# Design review: a minibinder against a DUF4375 domain-containing protein

The target was a DUF4375 domain-containing protein from Lactobacillales, possibly a single domain of it. Its site was formed mostly by loops rich in aromatic and acidic residues.

Target sequence: MEELTGYNLPDGDYWVKKVQQDENGTLIVLESKKFLVTILFGGFVYALLCSDESGLQKRNHQWLDKFAGVSLIDEAFFKLSNSEFIDFIKDQTFGFYEDFDFKHFVAWTEDNIIEVIAHYEPEIEIQEKKLK

Starting design, a helical minibinder of 93 residues: GLTVQDVVIELYEENGLDKITAKMIRKLKNPYERVANSGLRNIYIVAKYPNADPDELILLAKSYIKFSEKYGGDPEKIEIVKEILKKAEEVHQ

A model of the two together, with the target as the first chain:
Amino acid sequence: MEELTGYNLPDGDYWVKKVQQDENGTLIVLESKKFLVTILFGGFVYALLCSDESGLQKRNHQWLDKFAGVSLIDEAFFKLSNSEFIDFIKDQTFGFYEDFDFKHFVAWTEDNIIEVIAHYEPEIEIQEKKLK
Amino acid sequence: GLTVQDVVIELYEENGLDKITAKMIRKLKNPYERVANSGLRNIYIVAKYPNADPDELILLAKSYIKFSEKYGGDPEKIEIVKEILKKAEEVHQ
Repeated sequence: MEELTGYNLPDGDYWVKKVQQDENGTLIVLESKKFLVTILFGGFVYALLCSDESGLQKRNHQWLDKFAGVSLIDEAFFKLSNSEFIDFIKDQTFGFYEDFDFKHFVAWTEDNIIEVIAHYEPEIEIQEKKLK
Repeated sequence: GLTVQDVVIELYEENGLDKITAKMIRKLKNPYERVANSGLRNIYIVAKYPNADPDELILLAKSYIKFSEKYGGDPEKIEIVKEILKKAEEVHQ
């Protein structure tokens, strides 16, 4: 059964400031008017997908309908268990990852939807931007 | 002290398993062989991250052994990964 867990980022409209994958892992930086949010997957990730936010309307509709009670519209960053994307990734390897509890992380922002499959939780830092 | 990550890296490099490339795997005709070799390669890739999770490394090693024994994988590689798993579990305790 697909379950959604929100990360309760501060309220705001978020945009993707940076997506970077290098020797330190996979870094996603989100920015709103008041906040800078750094999401670091410091280990291996099994998938990284960056899509135009408006281009995934069929799936977006299905998620909004399925998770209406969780107020998904307000979650800029959340985690899914047993998602269709997890199933797709597991299906590619003929059962190699059958014992893995993959998590499907989603940053649903104003410009992009960034998705990561990992076996662990990312490190999240939230910084309030200074007023001028 | 010696970590799970250190055990994986040391034994992979000692046995030449660090030299497996995605292109080499792509040329294999058997899809189960490609998966097994990809899993084998991924253990090393995961281990090279500074924040390598020892539980993930152990699970990958177990998965490789289980998958390879089921589909008739390379016995020599299976034995190497079994040795890695044994040492990794000793160090992890």

Binder helix 3 lay against target Thr93, Phe94, Phe96, Tyr97 and Phe44, and the following loop reached Gly25 and Gly43. Helix 4 also covered Phe94 and Phe96, along with target Tyr46, Glu98, Asp99, Phe100 and His119.

Each variant was built on, and compared with, the best design so far, called the reference. All structures and binding effects here were computed and would need experimental confirmation.

## 1. P31K and S63M

Binder Pro31 rested on target Phe94, and Ser63 on target Phe96. For binding, the pair was predicted to be very harmful, and the starting design remained the reference. The variant could not be placed reliably on the target. Either longer side chain may have crowded the aromatic loop.

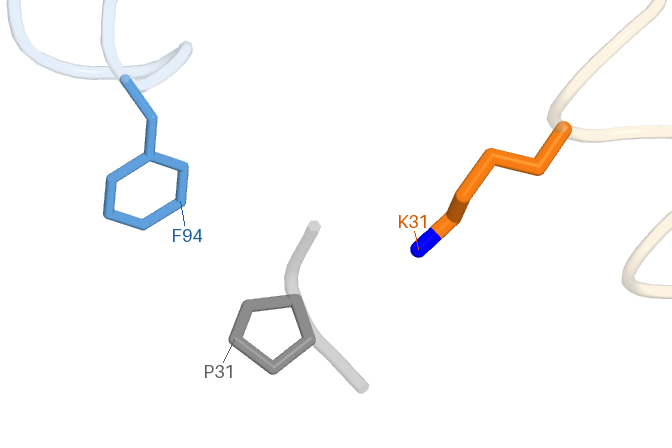
P31K near target Phe94, with the variant laid onto the earlier design's pose, the old side chain in gray, the new one in orange and the target in blue. Each close-up shows one of several predicted models, with close polar atoms joined by dashes; the text goes by what most predictions agree on, which may be fewer bonds.

## 2. Y49V and K66L

Binder Tyr49 lay against target Gly25, Gly43 and Phe44, while Lys66 formed salt bridges with target Glu98 and Asp99. The computed effect on binding was strongly detrimental, and both mutations were dropped. No dependable binding mode emerged, plausibly because a broad ring and a complementary charge were removed together.

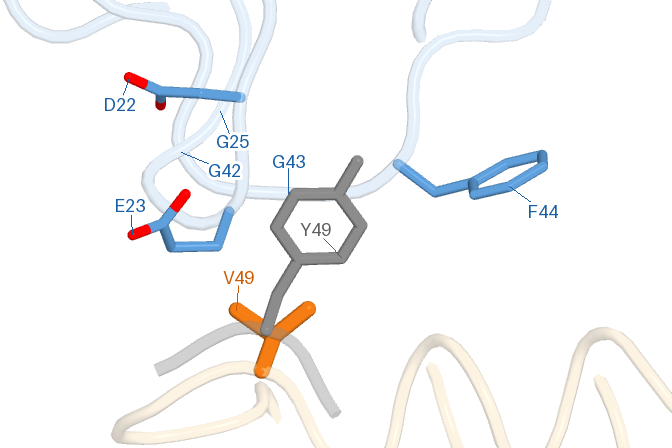
Y49V with target Asp22, Glu23, Gly25, Gly42, Gly43 and Phe44.

## 3. K23S and N51M

Binder Lys23, in helix 2, had no stable target contact, and the loop residue Asn51 only grazed target Gly42. With these mutations, recognition of the target was expected to improve, and the variant became the reference.

Met51 packed against Gly42, while Ser23 stayed out of contact. Binder Glu56 also gained packing on target Tyr46, and Leu59 on target Asp99. Methionine's longer, nonpolar chain may have covered the glycine better, although K23S could also have contributed.

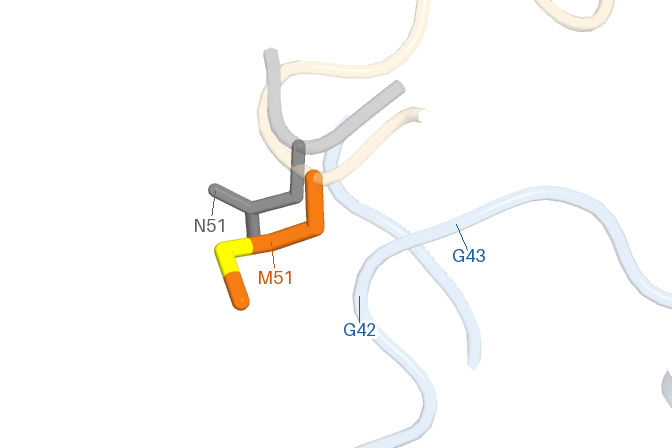
N51M beside target Gly42 and Gly43.

## 4. V46I and Y64F

Binder Val46 touched target Phe44, and Tyr64 touched target Phe96. For modelled binding, the pair was harmful, and the reference stood. Both new residues kept those partners, but binder Glu56 lost its packing on target Tyr46. The added methyl group or the missing hydroxyl may have shifted the fit.

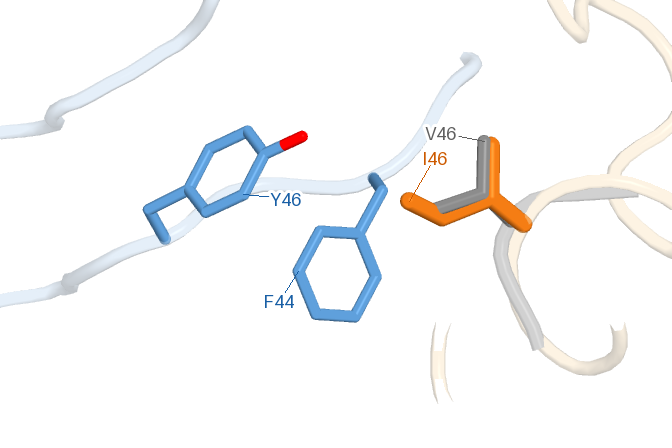
V46I with target Phe44 and Tyr46.

## 5. L59F and S63E

In binder helix 4, Leu59 contacted target Asp99 and Phe100, and Ser63 contacted target Phe96. The mutations were predicted to be severely detrimental to binding and were discarded. The complex had no trustworthy arrangement. Phenylalanine may have been too bulky, or glutamate poorly suited to an aromatic, already acidic loop.

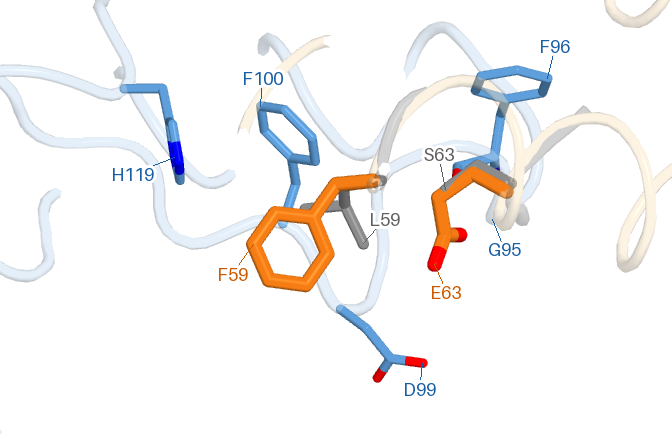
L59F and S63E among target Gly95, Phe96, Asp99, Phe100 and His119.

## 6. L2E and Y32I

Binder Leu2 made no lasting target contact, while Tyr32 in helix 3 leaned on target Phe94. Recognition was predicted to improve with both changes, and they were carried forward.

Ile32 still packed against Phe94, and Glu2 stayed off the interface. A compact aliphatic group may have suited that ring, or a charged residue may have suited the binder's N-terminus. The unchanged contacts did not distinguish these explanations.

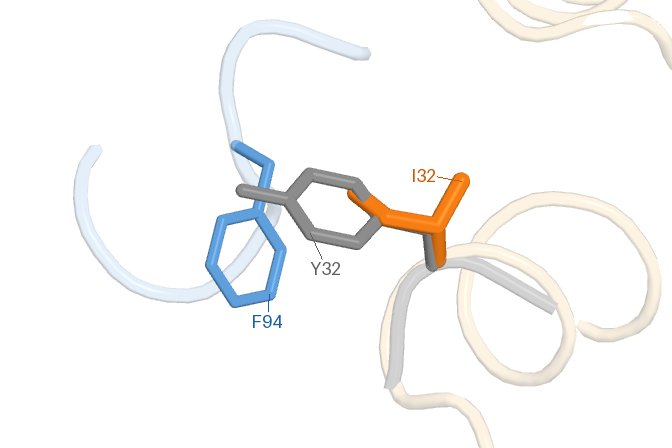
Y32I next to target Phe94.

## 7. Y44F and G73L

Neither binder Tyr44, in helix 3, nor Gly73, in a loop, consistently touched the target. For predicted binding, the pair was essentially inconsequential, and the reference was kept. The new residues made no steady contacts either, which probably explained the similar result.

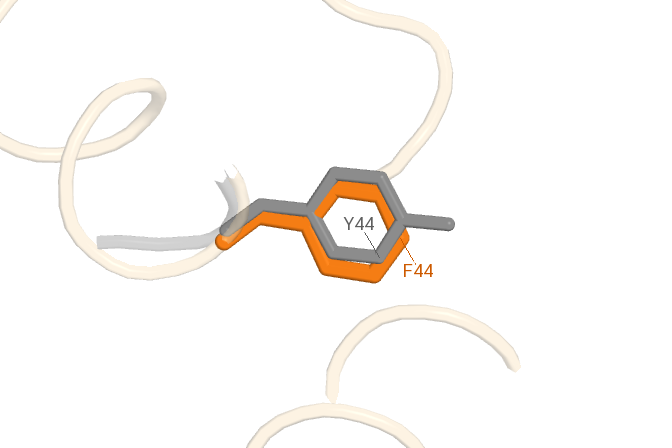
Y44F in the binder, with no target residue near enough to draw.

## 8. Y44F and Y64R

Binder Tyr44 lay outside the interface, whereas Tyr64 met target Phe96. The computed effect on binding was detrimental, and neither mutation was kept. Arg64 still reached Phe96, and binder Phe44 made no steady contact. Since Y44F had been part of a neutral pair, Y64R was the likelier cause, perhaps because a flexible, charged chain covered the ring less well.

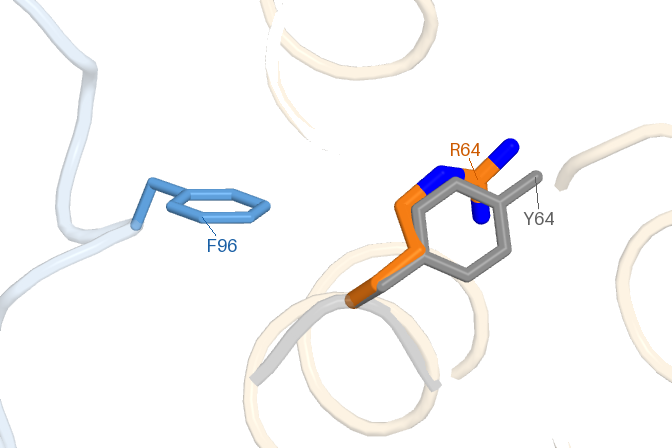
Y64R against target Phe96.

## 9. E56K and S63Q

Binder Glu56 hydrogen-bonded to target Tyr46 and packed against it and His119, while Ser63 sat on target Phe96. With these mutations, recognition was expected to deteriorate sharply, so the reference stood. No reliable pose was found. Lysine could not accept a hydrogen bond as glutamate could, and glutamine may have lacked room at position 63.

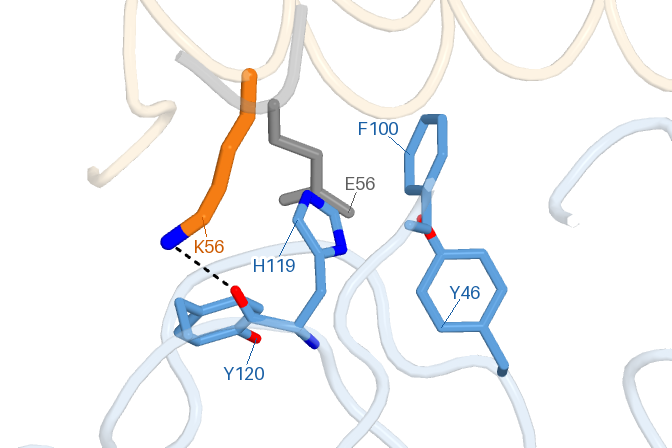
E56K with target Tyr46, Phe100, His119 and Tyr120.

## 10. Y12A and H92L

Binder Tyr12 in helix 1 and His92 in helix 5 had no persistent target contacts. For binding, the pair was predicted to be beneficial, and the variant became the reference.

Neither new residue engaged the target. However, binder Pro50 gained packing on target Asn24, and Met51 formed a backbone-to-backbone hydrogen bond with target Gly42. An adjustment within the binder may have seated this loop better, though the contacts did not show how.

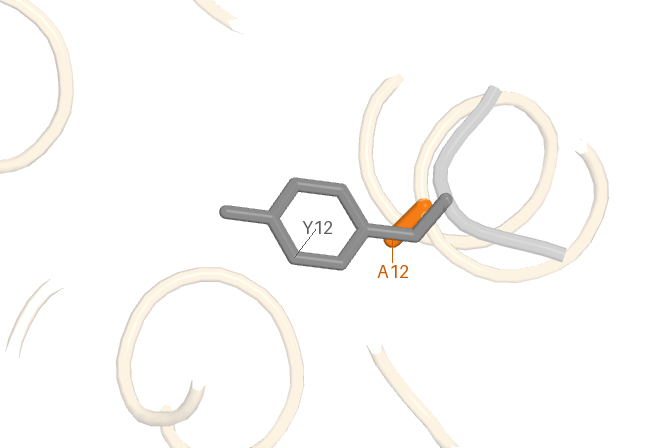
Y12A in the binder, with no target residue close enough to show.

## 11. S63P and Y64Q

Binder Ser63 and Tyr64 both bordered target Phe96. The pair was highly detrimental to modelled binding and was set aside. The binder's position became uncertain. Proline probably disturbed helix 4, and glutamine removed an aromatic partner for Phe96.

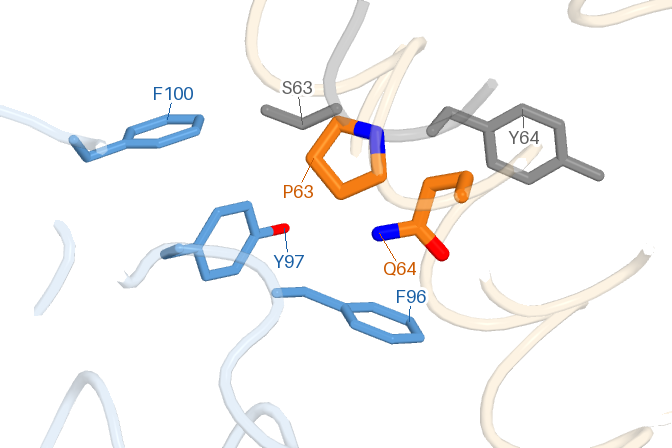
S63P and Y64Q near target Phe96, Tyr97 and Phe100.

## 12. P31Y and V35Q

Binder Pro31 touched target Phe94, and Val35 nestled among target Thr93, Phe94 and Phe96. Predicted recognition deteriorated greatly with these changes, leaving the reference in place. The variant had no well-defined pose. A polar amide may have been costly between the rings, or tyrosine too large at position 31.

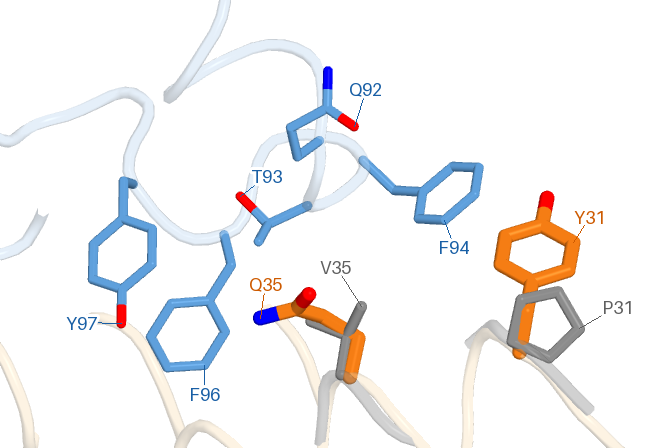
V35Q and P31Y, laid onto the earlier design's pose, with target Gln92, Thr93, Phe94, Phe96 and Tyr97.

## 13. Y49H and S63W

In the reference, binder Tyr49 contacted target Glu23 as well as Gly25, Gly43 and Phe44, and Ser63 adjoined target Phe96. For computed binding, the pair was very harmful and was not retained. No convincing complex formed. Tryptophan may have overfilled the space beside Phe96, while histidine offered less surface than tyrosine.

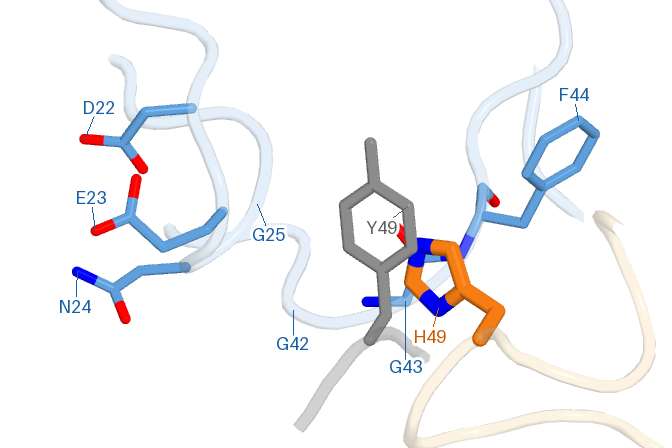
Y49H with target Asp22 to Gly25 and Gly42 to Phe44.

## 14. E56I and L59Y

Binder Glu56 engaged target Tyr46 and His119, and Leu59 lay against target Asp99, Phe100 and now His119. The predicted effect on binding was strongly detrimental, and the reference was unchanged. The binder could not be positioned with confidence. Isoleucine's inability to keep the Tyr46 hydrogen bond, or crowding by the new tyrosine, may have been responsible.

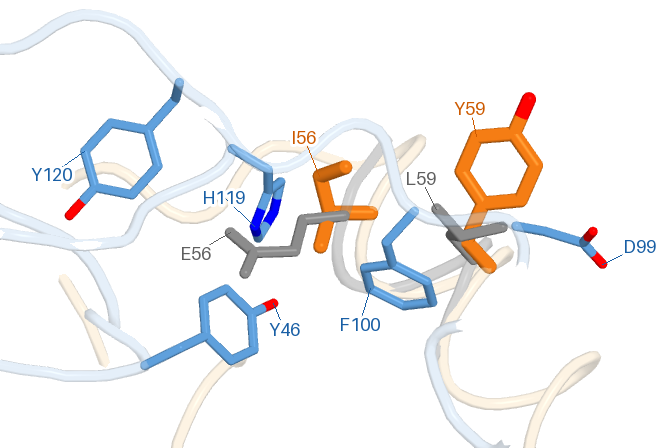
E56I and L59Y among target Tyr46, Asp99, Phe100, His119 and Tyr120.

## 15. P50H and L59M

Binder Pro50 rested on target Asn24, and Leu59 on target Asp99, Phe100 and His119. With both replaced, recognition was expected to deteriorate markedly, and the variant was dropped.

His50 left Asn24 for target Phe44, making packing and backbone hydrogen-bond contacts, while Met59 lost Asp99. Binder Ser63 gained a hydrogen bond to the target's Phe96 backbone. However, binder Asn42 lost its bond to target Tyr97, Ile45 its packing on Phe44, and Tyr49 its contact with Gly25. The new bonds apparently did not compensate for a wider shift of the interface.

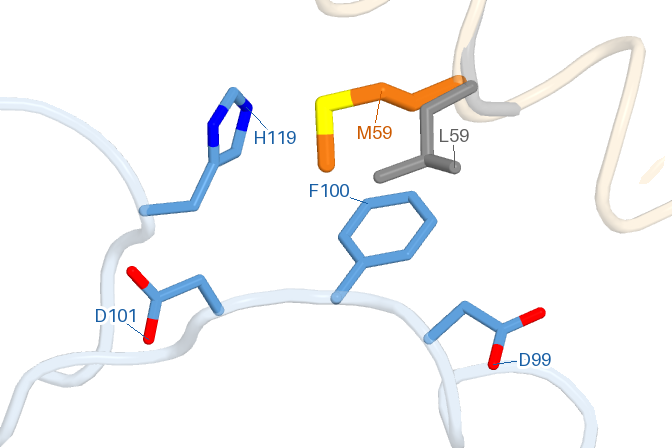
L59M with target Asp99, Phe100, Asp101 and His119.

## 16. Y49N and S63W

Binder Tyr49 spanned target Glu23, Gly25, Gly43 and Phe44, and Ser63 faced target Phe96. For binding, the mutations were modelled as severely harmful, and neither was adopted. No dependable pose emerged. The same had happened in variant 13, casting suspicion on the shared S63W, but both variants also lacked Tyr49.

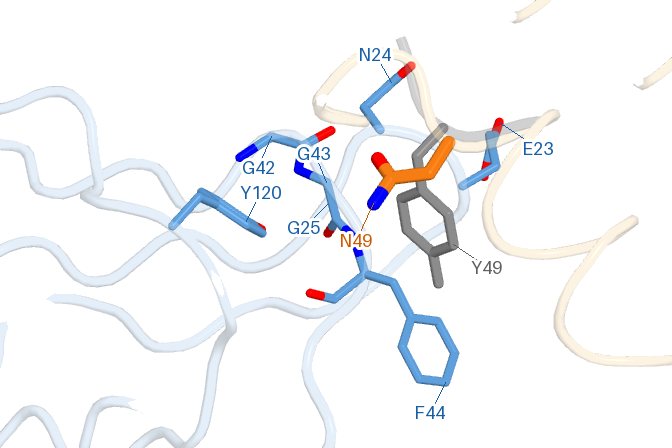
Y49N, laid onto the earlier design's pose, near target Glu23 to Gly25, Gly42 to Phe44, and Tyr120.

## 17. M51V and E56Q

Binder Met51 packed against target Gly42 and shared a backbone hydrogen bond with it, while Glu56 met target Tyr46 and His119. The pair was detrimental to predicted binding, so the reference held.

Val51 preserved both kinds of contact with Gly42. Gln56 kept the Tyr46 hydrogen bond and the His119 contact but no longer packed against Tyr46. That loss, the missing charge or valine's shorter reach could have accounted for the decline.

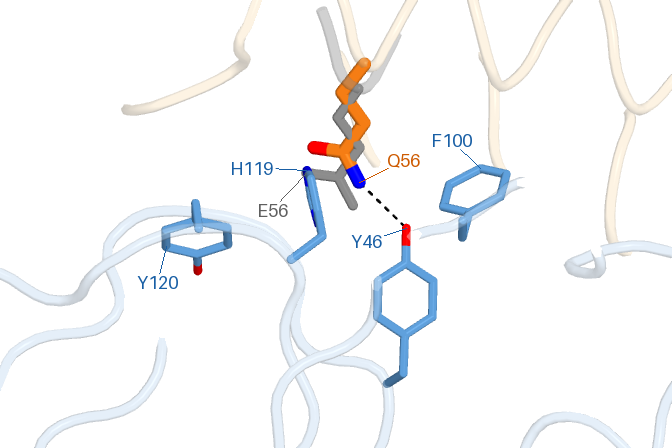
E56Q beside target Tyr46, Phe100, His119 and Tyr120.

## 18. Y49K and L60I

Binder Tyr49 covered target Glu23, Gly25, Gly43 and Phe44, and Leu60 touched target Phe100. Computed recognition deteriorated steeply with these mutations, and they were discarded.

Lys49 kept Gly43 and Phe44 but lost Glu23 and Gly25, whereas Ile60 reached both Phe96 and Phe100. A narrow lysine chain probably could not bridge the target loops as the ring had, although a β-branched isoleucine may also have strained helix 4.

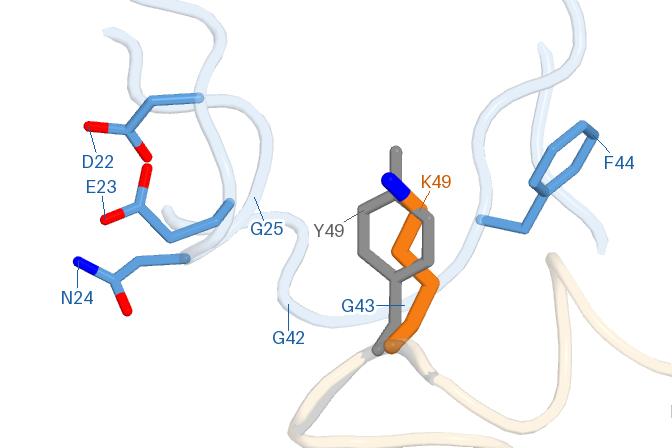
Y49K with target Asp22 to Gly25 and Gly42 to Phe44.

## 19. E56F and F67Y

Binder Glu56 hydrogen-bonded to target Tyr46 and lay against it and His119, while Phe67 contacted target Phe94 and Phe96. For binding, the pair was predicted to be very harmful, and the reference stood.

Phe56 packed against target Phe100 and His119 but lost Tyr46, and Tyr67 kept only Phe96. Binder Leu59 lost His119, while Met51 gained target Tyr120, and Ser63 gained Phe100 and a hydrogen bond to the Phe96 backbone. The lost contacts seemed to matter more than the added ones.

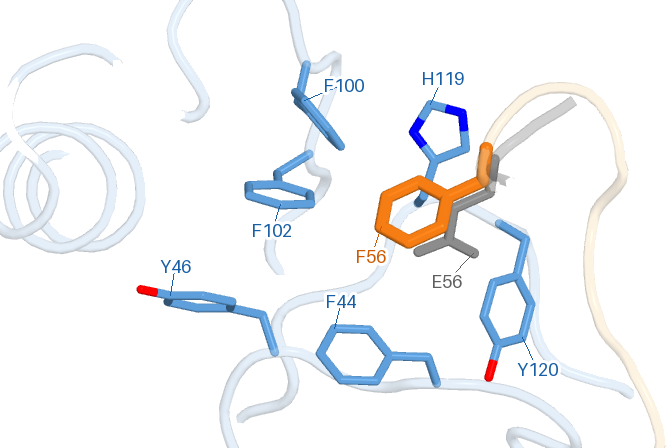
E56F among target Phe44, Tyr46, Phe100, Phe102, His119 and Tyr120.

## The resulting design

Variant 10 was the best overall, carrying L2E, Y12A, K23S, Y32I, N51M and H92L. It was predicted to bind far better than the starting design, and its interface was modelled with confidence.

Final sequence: GETVQDVVIELAEENGLDKITASMIRKLKNPIERVANSGLRNIYIVAKYPMADPDELILLAKSYIKFSEKYGGDPEKIEIVKEILKKAEEVLQ

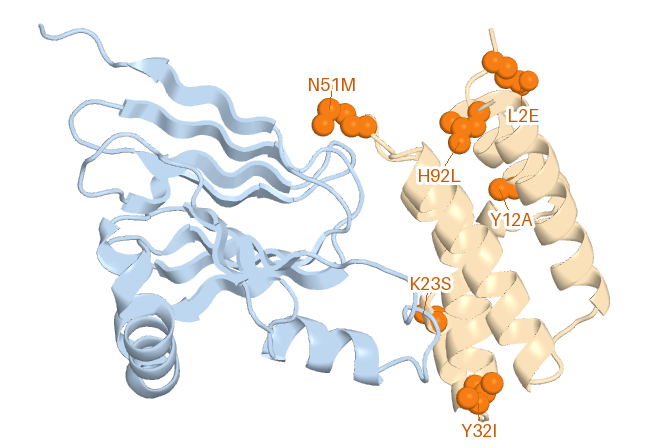
The whole final complex, with the target in pale blue, the binder in pale orange and the side chains that differ from the start as orange spheres.

## What this target wants from a binder

The predictions favored close, largely nonpolar coverage of the target's aromatic rings. Binder Pro31, Ile32, Val35 and Phe67 surrounded target Phe94, and Val35, Ser63, Tyr64 and Phe67 enclosed target Phe96. Binder Leu59 and Leu60 covered target Phe100, while Ile45 and Val46 met target Phe44. In the binder loop, the favored combination was a broad ring at Tyr49, Pro50 against target Asn24, and a long nonpolar Met51 over target Gly42.

The favored polar contacts joined binder Glu56 to target Tyr46, Asn42 to target Tyr97, and the positive Lys66 to target Glu98 and Asp99.

Because mutations always came in pairs, preferences at single positions remained inferences. Position 63 appeared to need a small side chain, since every variant that replaced its serine lost a reliable pose. The predictions also disfavored variants that replaced binder Tyr49, Glu56, Leu59 or Tyr64, even conservatively, and extra hydrogen bonds did not rescue those that lost established contacts. They favored keeping this central arrangement intact and making changes at its edges, as at positions 32 and 51, or away from the interface.